Designing a minibinder against a staphylococcal LytTR-type domain

A leucine in a loop near the end of the target chain marks this site, and the starting binder folds several residues around it. The target is an HTH LytTR-type domain-containing protein from Staphylococcus, and the binder has 66 residues. All structures and binding outcomes here come from a prediction model, with nothing measured in an assay.

Target: MKVKVVYDQTLDEDEIILYAHKDANNLSDIINSIQQLSQNILFPGKYNETIYYLKPQDIICFRIENKILNVITAQRQYTMNQRLYEIKAQLNHSFLQISKSEIINVNFIDYLTLNKKWHD

Starting binder: DEVEKTIDKILSGEYGLIEKDENGNKYIRLEKLLEALNYIKGKKSIEFQREVLKEFFSIYDVIYKN

Here is the predicted structure of the unmutated complex.
């Protein structure tokens, strides 16, 4: 793949224009990769009155408990002052919403037990 | 529907995903489940896979790495 860069100062600093053949190899994958780079967002989790900026790859899940959004990592549980739907819009494809109150990171799952949950 | 049929096939042992521990408890490794779902693929396979996973996670307990 050949890449040529042409600078255009009339664009906003966060704008990129791709000029490509409609049948360019892997064009959709290239577009998705560029969009994902701009979404390396840190999540502000509160613990003991201190704000920690959490990397997505360190987050096991987001869970609403007692009307509070919790962010769970291997080290500790943080709280966030945001709504779950706002977080969902910022998450990459490794995160899957499994209920109205919970979004999990599939990268942290090893296996599923075939014993049904107690609420069944 | 197609998601439910796929789940039934997985649970019946059609794809060979079900493993047993020493006490006879059955489990499925996520890595193997994802490989099998990619095999079933079509253009809708990403959305289909997510629906299958969503259903499994709503019914069965997940065990995290580490």
């Amino acid at each position: 793949m050949k890449v040529k860069v042409v600078y255009d100062q009339t664009l906003d600093e966060d704008e990129i224009i791709l000029y490509a053949h409609k049948d360019a190899n892997n064009l959709s994958d290239i577009i998705n990769s560029i969009q994902q780079l701009s979404q390396n967002i840190l999540f502000p989790g509160k613990y003991n009155e201190t704000i920690y900026y959490l990397k997505p790859q360190d987050i096991i899940c987001f869970r609403i408990e007692n009307k509070i959004l919790n962010v769970i990592t291997a080290q500790r549980q943080y709280t966030m002052n945001q709504r779950l739907y706002e977080i969902k819009a910022q998450l990459n494809h490794s995160f899957l919403q499994i209920s109205k109150s919970e979004i999990i990171n599939v990268n942290f799952i090893d296996y599923l037990t075939l014993n049904k949950k107690w609420h069944d | 529907d197609e998601v439910e049929k796929t789940i039934d096939k997985i649970l019946s042992g059609e794809y060979g995903l079900i493993e047993k521990d020493e006490n006879g408890n059955k489990y499925i490794r996520l890595e193997k489940l994802l490989e099998a779902l990619n095999y079933i693929k079509g253009k809708k396979s990403i959305e289909f896979q997510r629906e299958v996973l969503k259903e499994f996670f709503s019914i069965y307990d997940v065990i995290y790495k580490n």

The leucine is target L114, met by binder L11, I18, K26 and Y60. Just before it runs the target strand D110 to T113, which both binder strands hydrogen-bond to, while the binder's third helix covers a hydrophobic patch around L96, I104 and I109. Replacements are always in the binder. Residues numbered above 66 belong to the target, and its lower-numbered residues are identified as they appear.

The first design combines K26D, D61L and K65L. K26 touches L114, D61 bonds to T113, and K65 bonds to the N107 backbone while lying along F108 to D110. Predicted binding is essentially unchanged. D26 keeps the L114 contact and L61 adds a backbone bond to N115, but L65 loses N107. Main-chain bonds persist at all three positions, which may explain the tolerance. The starting binder remains the current lead.

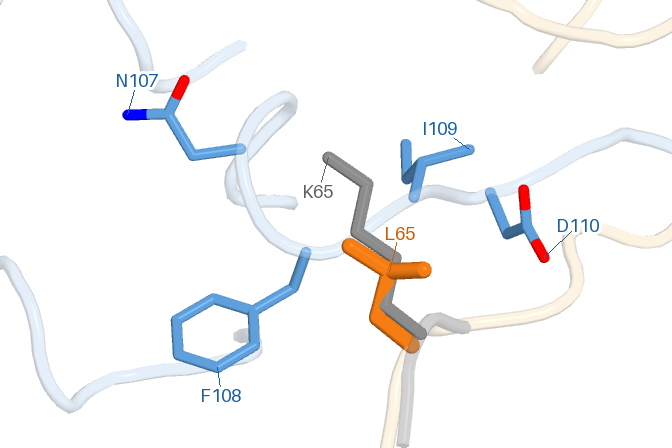
K65L beside target N107 to D110, with the old side chain gray, the new one orange and target residues blue. Throughout, dashed lines are the polar contacts of just the one model drawn; the description keeps to bonds found in a majority of the models.

Next come K26M, Y60I and D61L. Between the contacts of K26 with L114 and D61 with T113, Y60 spreads along T113 to K116. The modelled interaction gets weaker, and no reliable placement emerges. Since D61L was tolerated before, suspicion falls on the methionine or the lost aromatic ring.

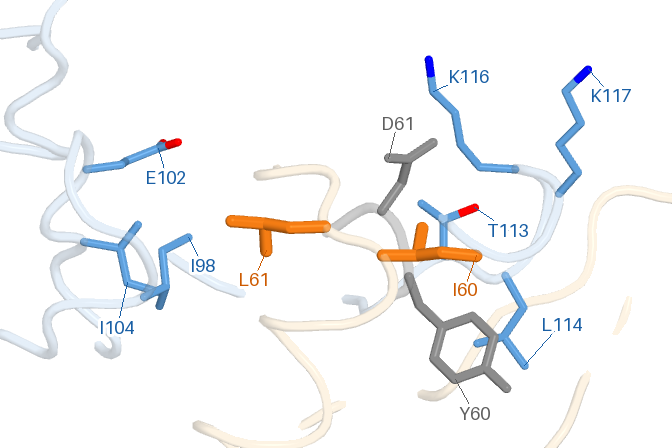
Y60I and D61L among target residues including T113, L114, K116 and K117.

L11Y, L30W and Y64L alter residues that touch, respectively, L114; V106 and I109; and F108, I109 and the target's I60. This design is a poorer predicted binder. Y11 turns to W118, W30 bonds to the V106 backbone, and L64 trades F108 for I104 and target C61. With L11 gone, I28 also leaves L114, and the bonds to K117 lapse, suggesting a loosened hold on the loop.

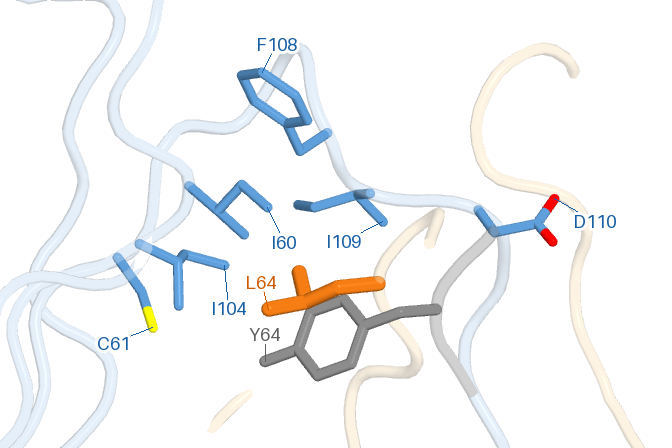
Y64L with target I60, C61, I104 and F108 to D110.

Another design carries K26M, R50W and K65F. Both lysines have their original contacts, and R50 rests on L96 while bonding to the backbone of H93 and F95. The set is predicted to weaken binding. W50 reaches L96 and V106 without those bonds, F65 loses N107, and M26 retains L114. Because L65 gave up N107 without a net penalty, the missing arginine bonds are a plausible cause.

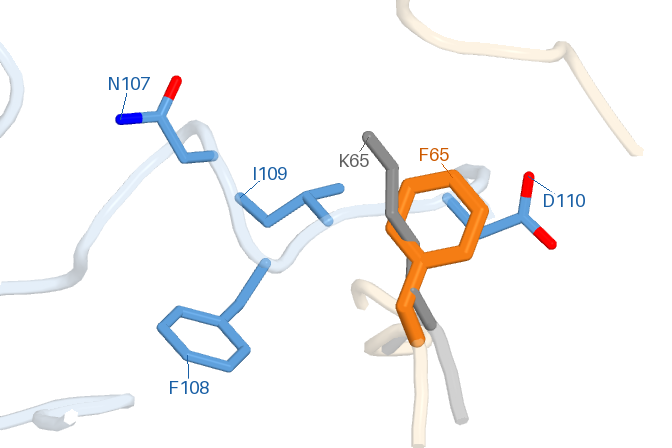
K65F alongside target N107, F108, I109 and D110.

In S58T, I59V and I63F, the serine only grazes K117, I59 bonds to its backbone, and I63 pairs with D110 and Y111 while touching Y111 and T113. The complex is predicted to be more stable, and this design becomes the current lead. T58 bonds to the I98 backbone, V59 adds K116, and F63 preserves the isoleucine's contacts. The added contacts on either side of the helix end may be responsible.

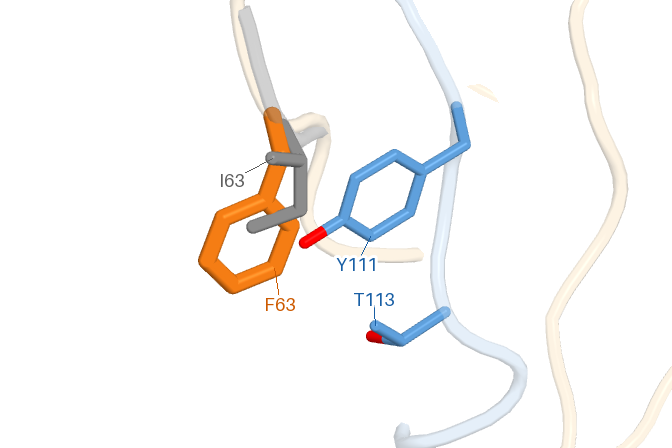
I63F next to target Y111 and T113.

Y27F, I28V and V59K follow. Y27 lies against Y111, I28 against L112 and L114, and V59 against K116. The design is predicted to bind worse. F27 and V28 keep the same partners, but K59 loses K116. A lysine beside K116 and K117 could be repelled, and the smaller valine may fill its space less well.

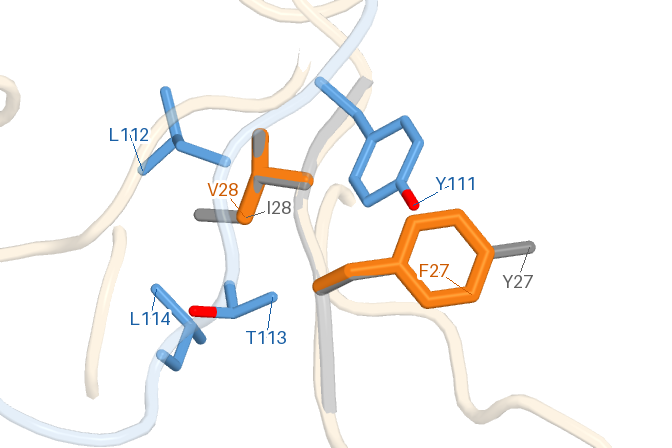
I28V and Y27F near target Y111 to L114, with the old binder laid onto the new pose.

L11F and K26E change neighbors of L114, and R29L changes an arginine that now only brushes D110 and Y111. The modelled interaction gets much weaker, with no dependable pose. An aromatic residue at 11 again accompanies a loss, perhaps by crowding L114, though the companion replacements could matter as much.

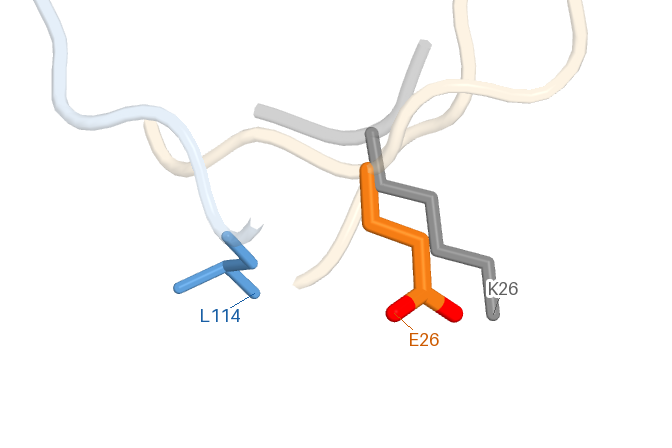
K26E beside target L114.

The next design has I18L, R50I and V59Y. I18 touches L114, R50 bonds to H93 and F95, and V59 meets K116 and K117. It is a far poorer predicted binder, and the model cannot place it with confidence. Isoleucine, like tryptophan, cannot reproduce the arginine's side-chain bonds, which may be part of the reason.

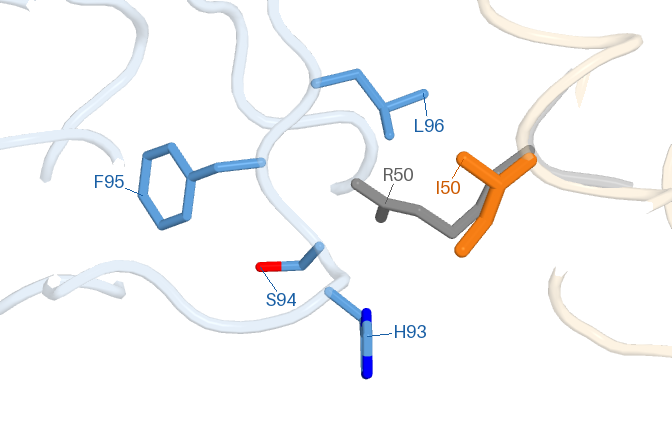
R50I with target H93, S94, F95 and L96.

L30M, D61E and F63I act along the target strand, where L30 meets I109 and D110, D61 bonds to T113, and F63 touches Y111 and T113. Predicted binding holds level, and the current lead stands. M30 and I63 keep their predecessors' contacts, and E61 adds a backbone bond to N115. This suggests that the ring at 63 was not essential to the earlier gain.

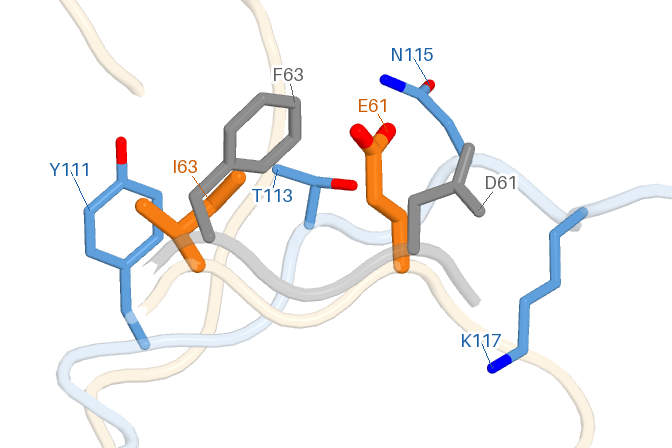
F63I and D61E near target Y111, T113, N115 and K117.

With Y27P, D61Q and V62I, the residues replaced touch Y111, T113 and I109, respectively. The modelled interaction gets stronger, making this the current lead. P27 reaches T113 as well as Y111, Q61 lies against N115 and K117, and I62 extends to I104. Binder R29 regains a salt bridge to D110, although K26 lets go of L114. Q61 bonds to the N115 backbone too, but so did leucine and glutamate without benefit, so fuller packing is the likelier explanation.

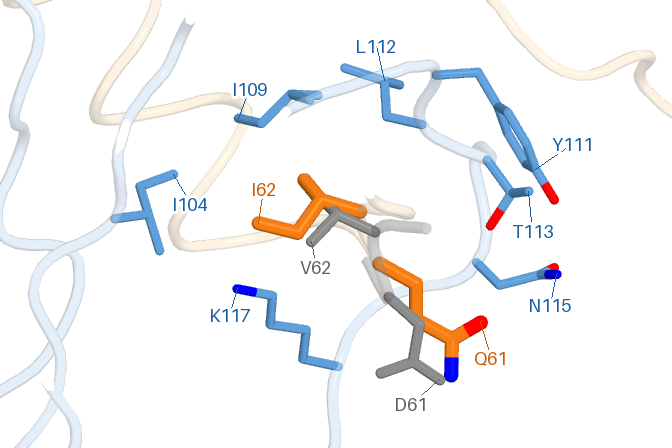
D61Q and V62I among target residues including I104, I109, T113, N115 and K117.

E31S, A36K and L53M are built on that design. E31 skims D110, A36 has no lasting target contact, and L53 only grazes L96. The result is a better predicted binder and takes over as the current lead. M53 settles against L96 and V106, while S31 and K36 make no persistent contact. Binder N25 bonds to N115, and K26 recovers L114. The longer, flexible methionine probably suits the patch, though removing a negative charge near D110 could also help.

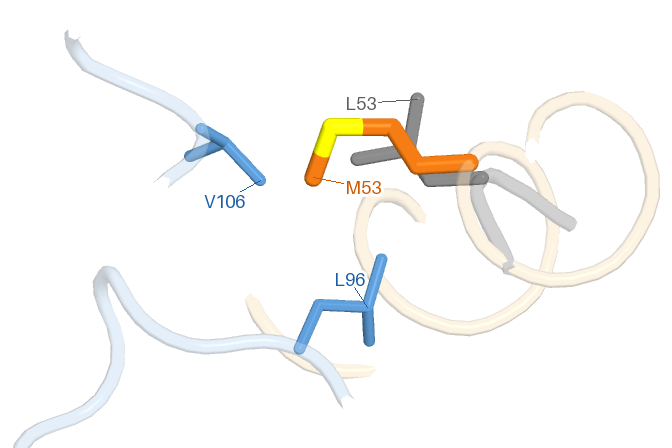
L53M with target L96 and V106.

K44F, F56Q and F57M change a lysine away from the interface and the adjacent phenylalanines of the third helix. F56 touches L112, and F57 touches L96, I104, I109 and L112. These replacements are predicted to destabilize the complex greatly, and no trustworthy pose results. Removing both rings plausibly empties the hydrophobic center of the interface.

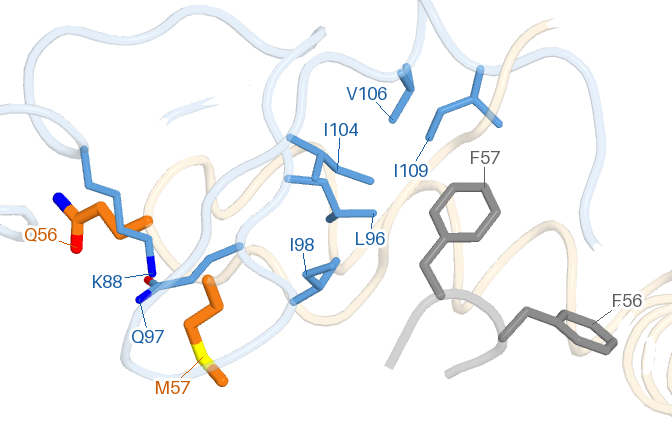
F57M and F56Q, laid onto the earlier design's pose, near target residues including L96, I98, I104 and I109.

Then come L11F, I28R and K54S. L11 and I28 both touch L114, I28 also pairs with L112, and K54 brushes L96 and Q97. This design is predicted to bind far worse. The binder shifts: F11 and R28 lose steady contact, binder Y15 takes over pairing with L112, and S54 bonds to I98. A charged side chain among the leucines, together with the bulkier ring, probably disrupts the enclosure of L114.

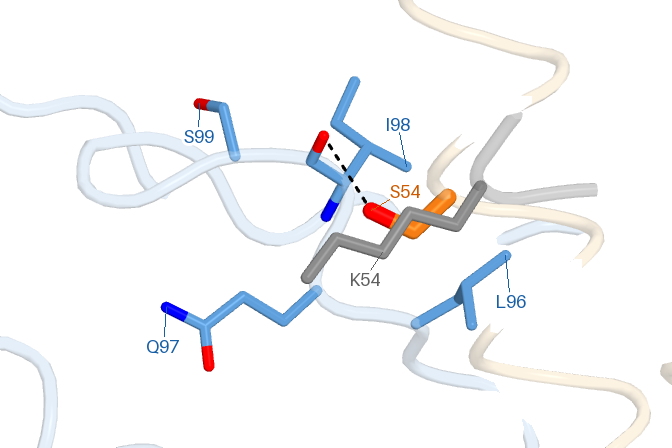
K54S beside target L96, Q97, I98 and S99.

In K44R, I46L and I62M, the lysine has no stable partner, I46 skims H93, and I62 fits against I104 and I109. Predicted binding weakens sharply, leaving the pose uncertain. Methionine favors a strand less than branched valine or isoleucine does, but there are no reliable contacts to confirm that explanation.

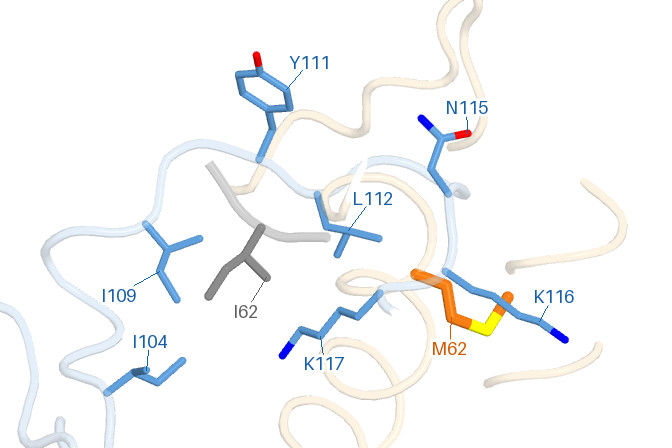
I62M, laid onto the earlier design's pose, near target residues including I104, I109 and L112.

R29K, M53I and I62F replace residues that meet D110 and Y111, L96 and V106, and I104 and I109, respectively. The design is a poorer predicted binder. K29 keeps the salt bridge but loses Y111, and I53 loses V106. F62 adds I98 and L112, yet binder F57 leaves L96 and Y60 leaves L112, so the larger ring may be displacing its neighbors.

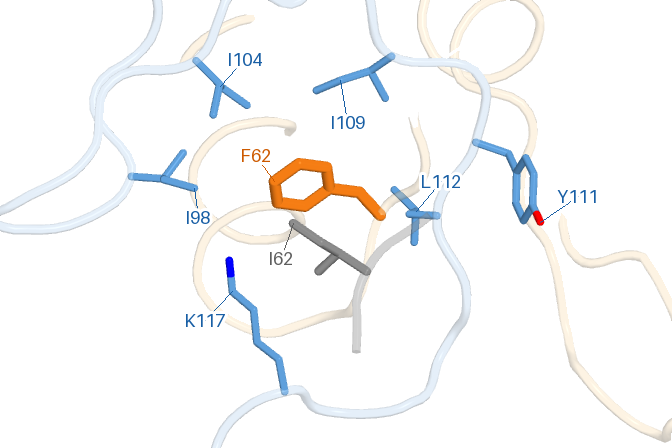
I62F among target I98, I104, I109, Y111, L112 and K117.

L30F, K44E and K65I involve the leucine against I109, the non-contacting lysine, and the lysine bonded to N107. The modelled interaction becomes much weaker. F30 gains V106 as M53 loses it, I65 loses N107, and E44 stays clear of the target. An aromatic residue at 30 may be too large, but these modest contact changes do not explain so steep a fall.

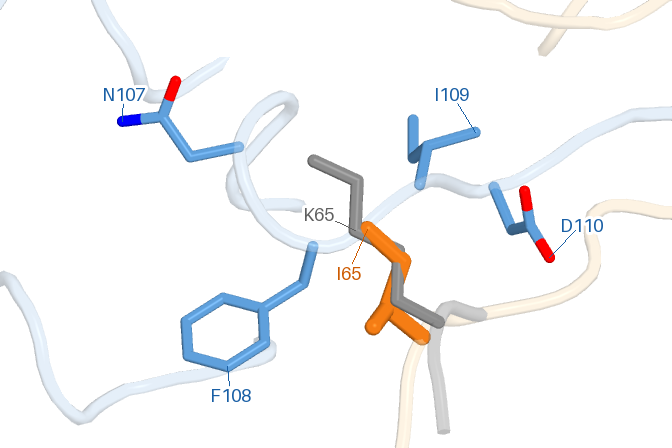
K65I along target N107 to D110.

R50K, M53Q and Y60W change the arginine bonded to H93 and F95, the methionine on L96 and V106, and the tyrosine against L112, L114 and K116. This design is predicted to bind far worse and has no well-defined pose. Lysine offers fewer hydrogen bonds than arginine, glutamine brings polarity to a hydrophobic patch, and tryptophan adds bulk, so any of them could contribute.

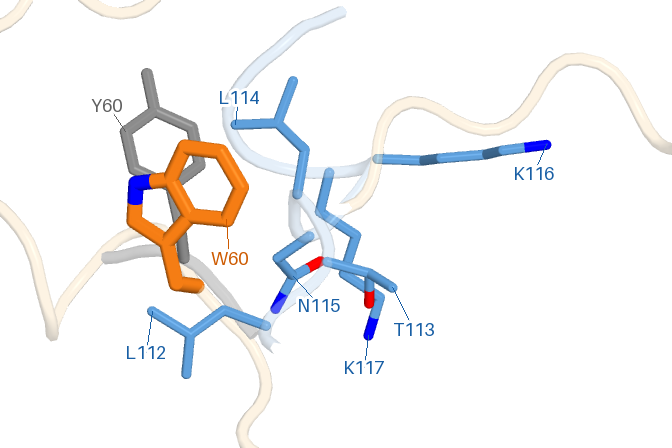
Y60W beside target L112 to K117.

The best design overall is the one completed by E31S, A36K and L53M, which also carries S58T, I59V, I63F, Y27P, D61Q and V62I. It is a far better predicted binder than the start, with a confidently modelled interface.

Final binder: DEVEKTIDKILSGEYGLIEKDENGNKPIRLSKLLEKLNYIKGKKSIEFQREVMKEFFTVYQIFYKN

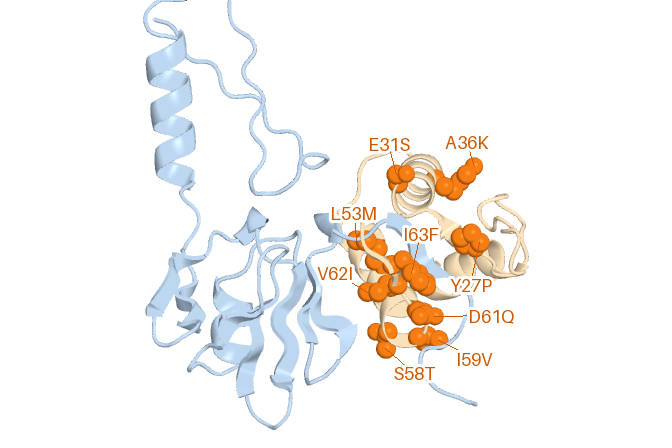
The final complex, with the target pale blue, the binder pale orange and side chains that differ from the start as orange spheres.

Because replacements came in groups, the preferences that emerge are inferences. The predictions favor a binder that pairs its backbone with target D110 to T113 and surrounds L114 with aliphatic residues at 11, 18 and 28 and tyrosine at 60. Over the patch formed by L96, I104, V106, I109 and L112, they favor phenylalanines at 56 and 57, methionine at 53, isoleucine at 62, and leucine or methionine at 30.

At the edges, the favored design uses R50 for the H93 and F95 backbone, T58 for the I98 backbone, R29 for D110 and a compact valine at 59. Positions 61 and 63, which bond through the main chain, accept more variety. The predictions argue against aromatic bulk at 11, 30 or 62, charge at 28 or 59, and giving up R50 or the rings at 56 and 57.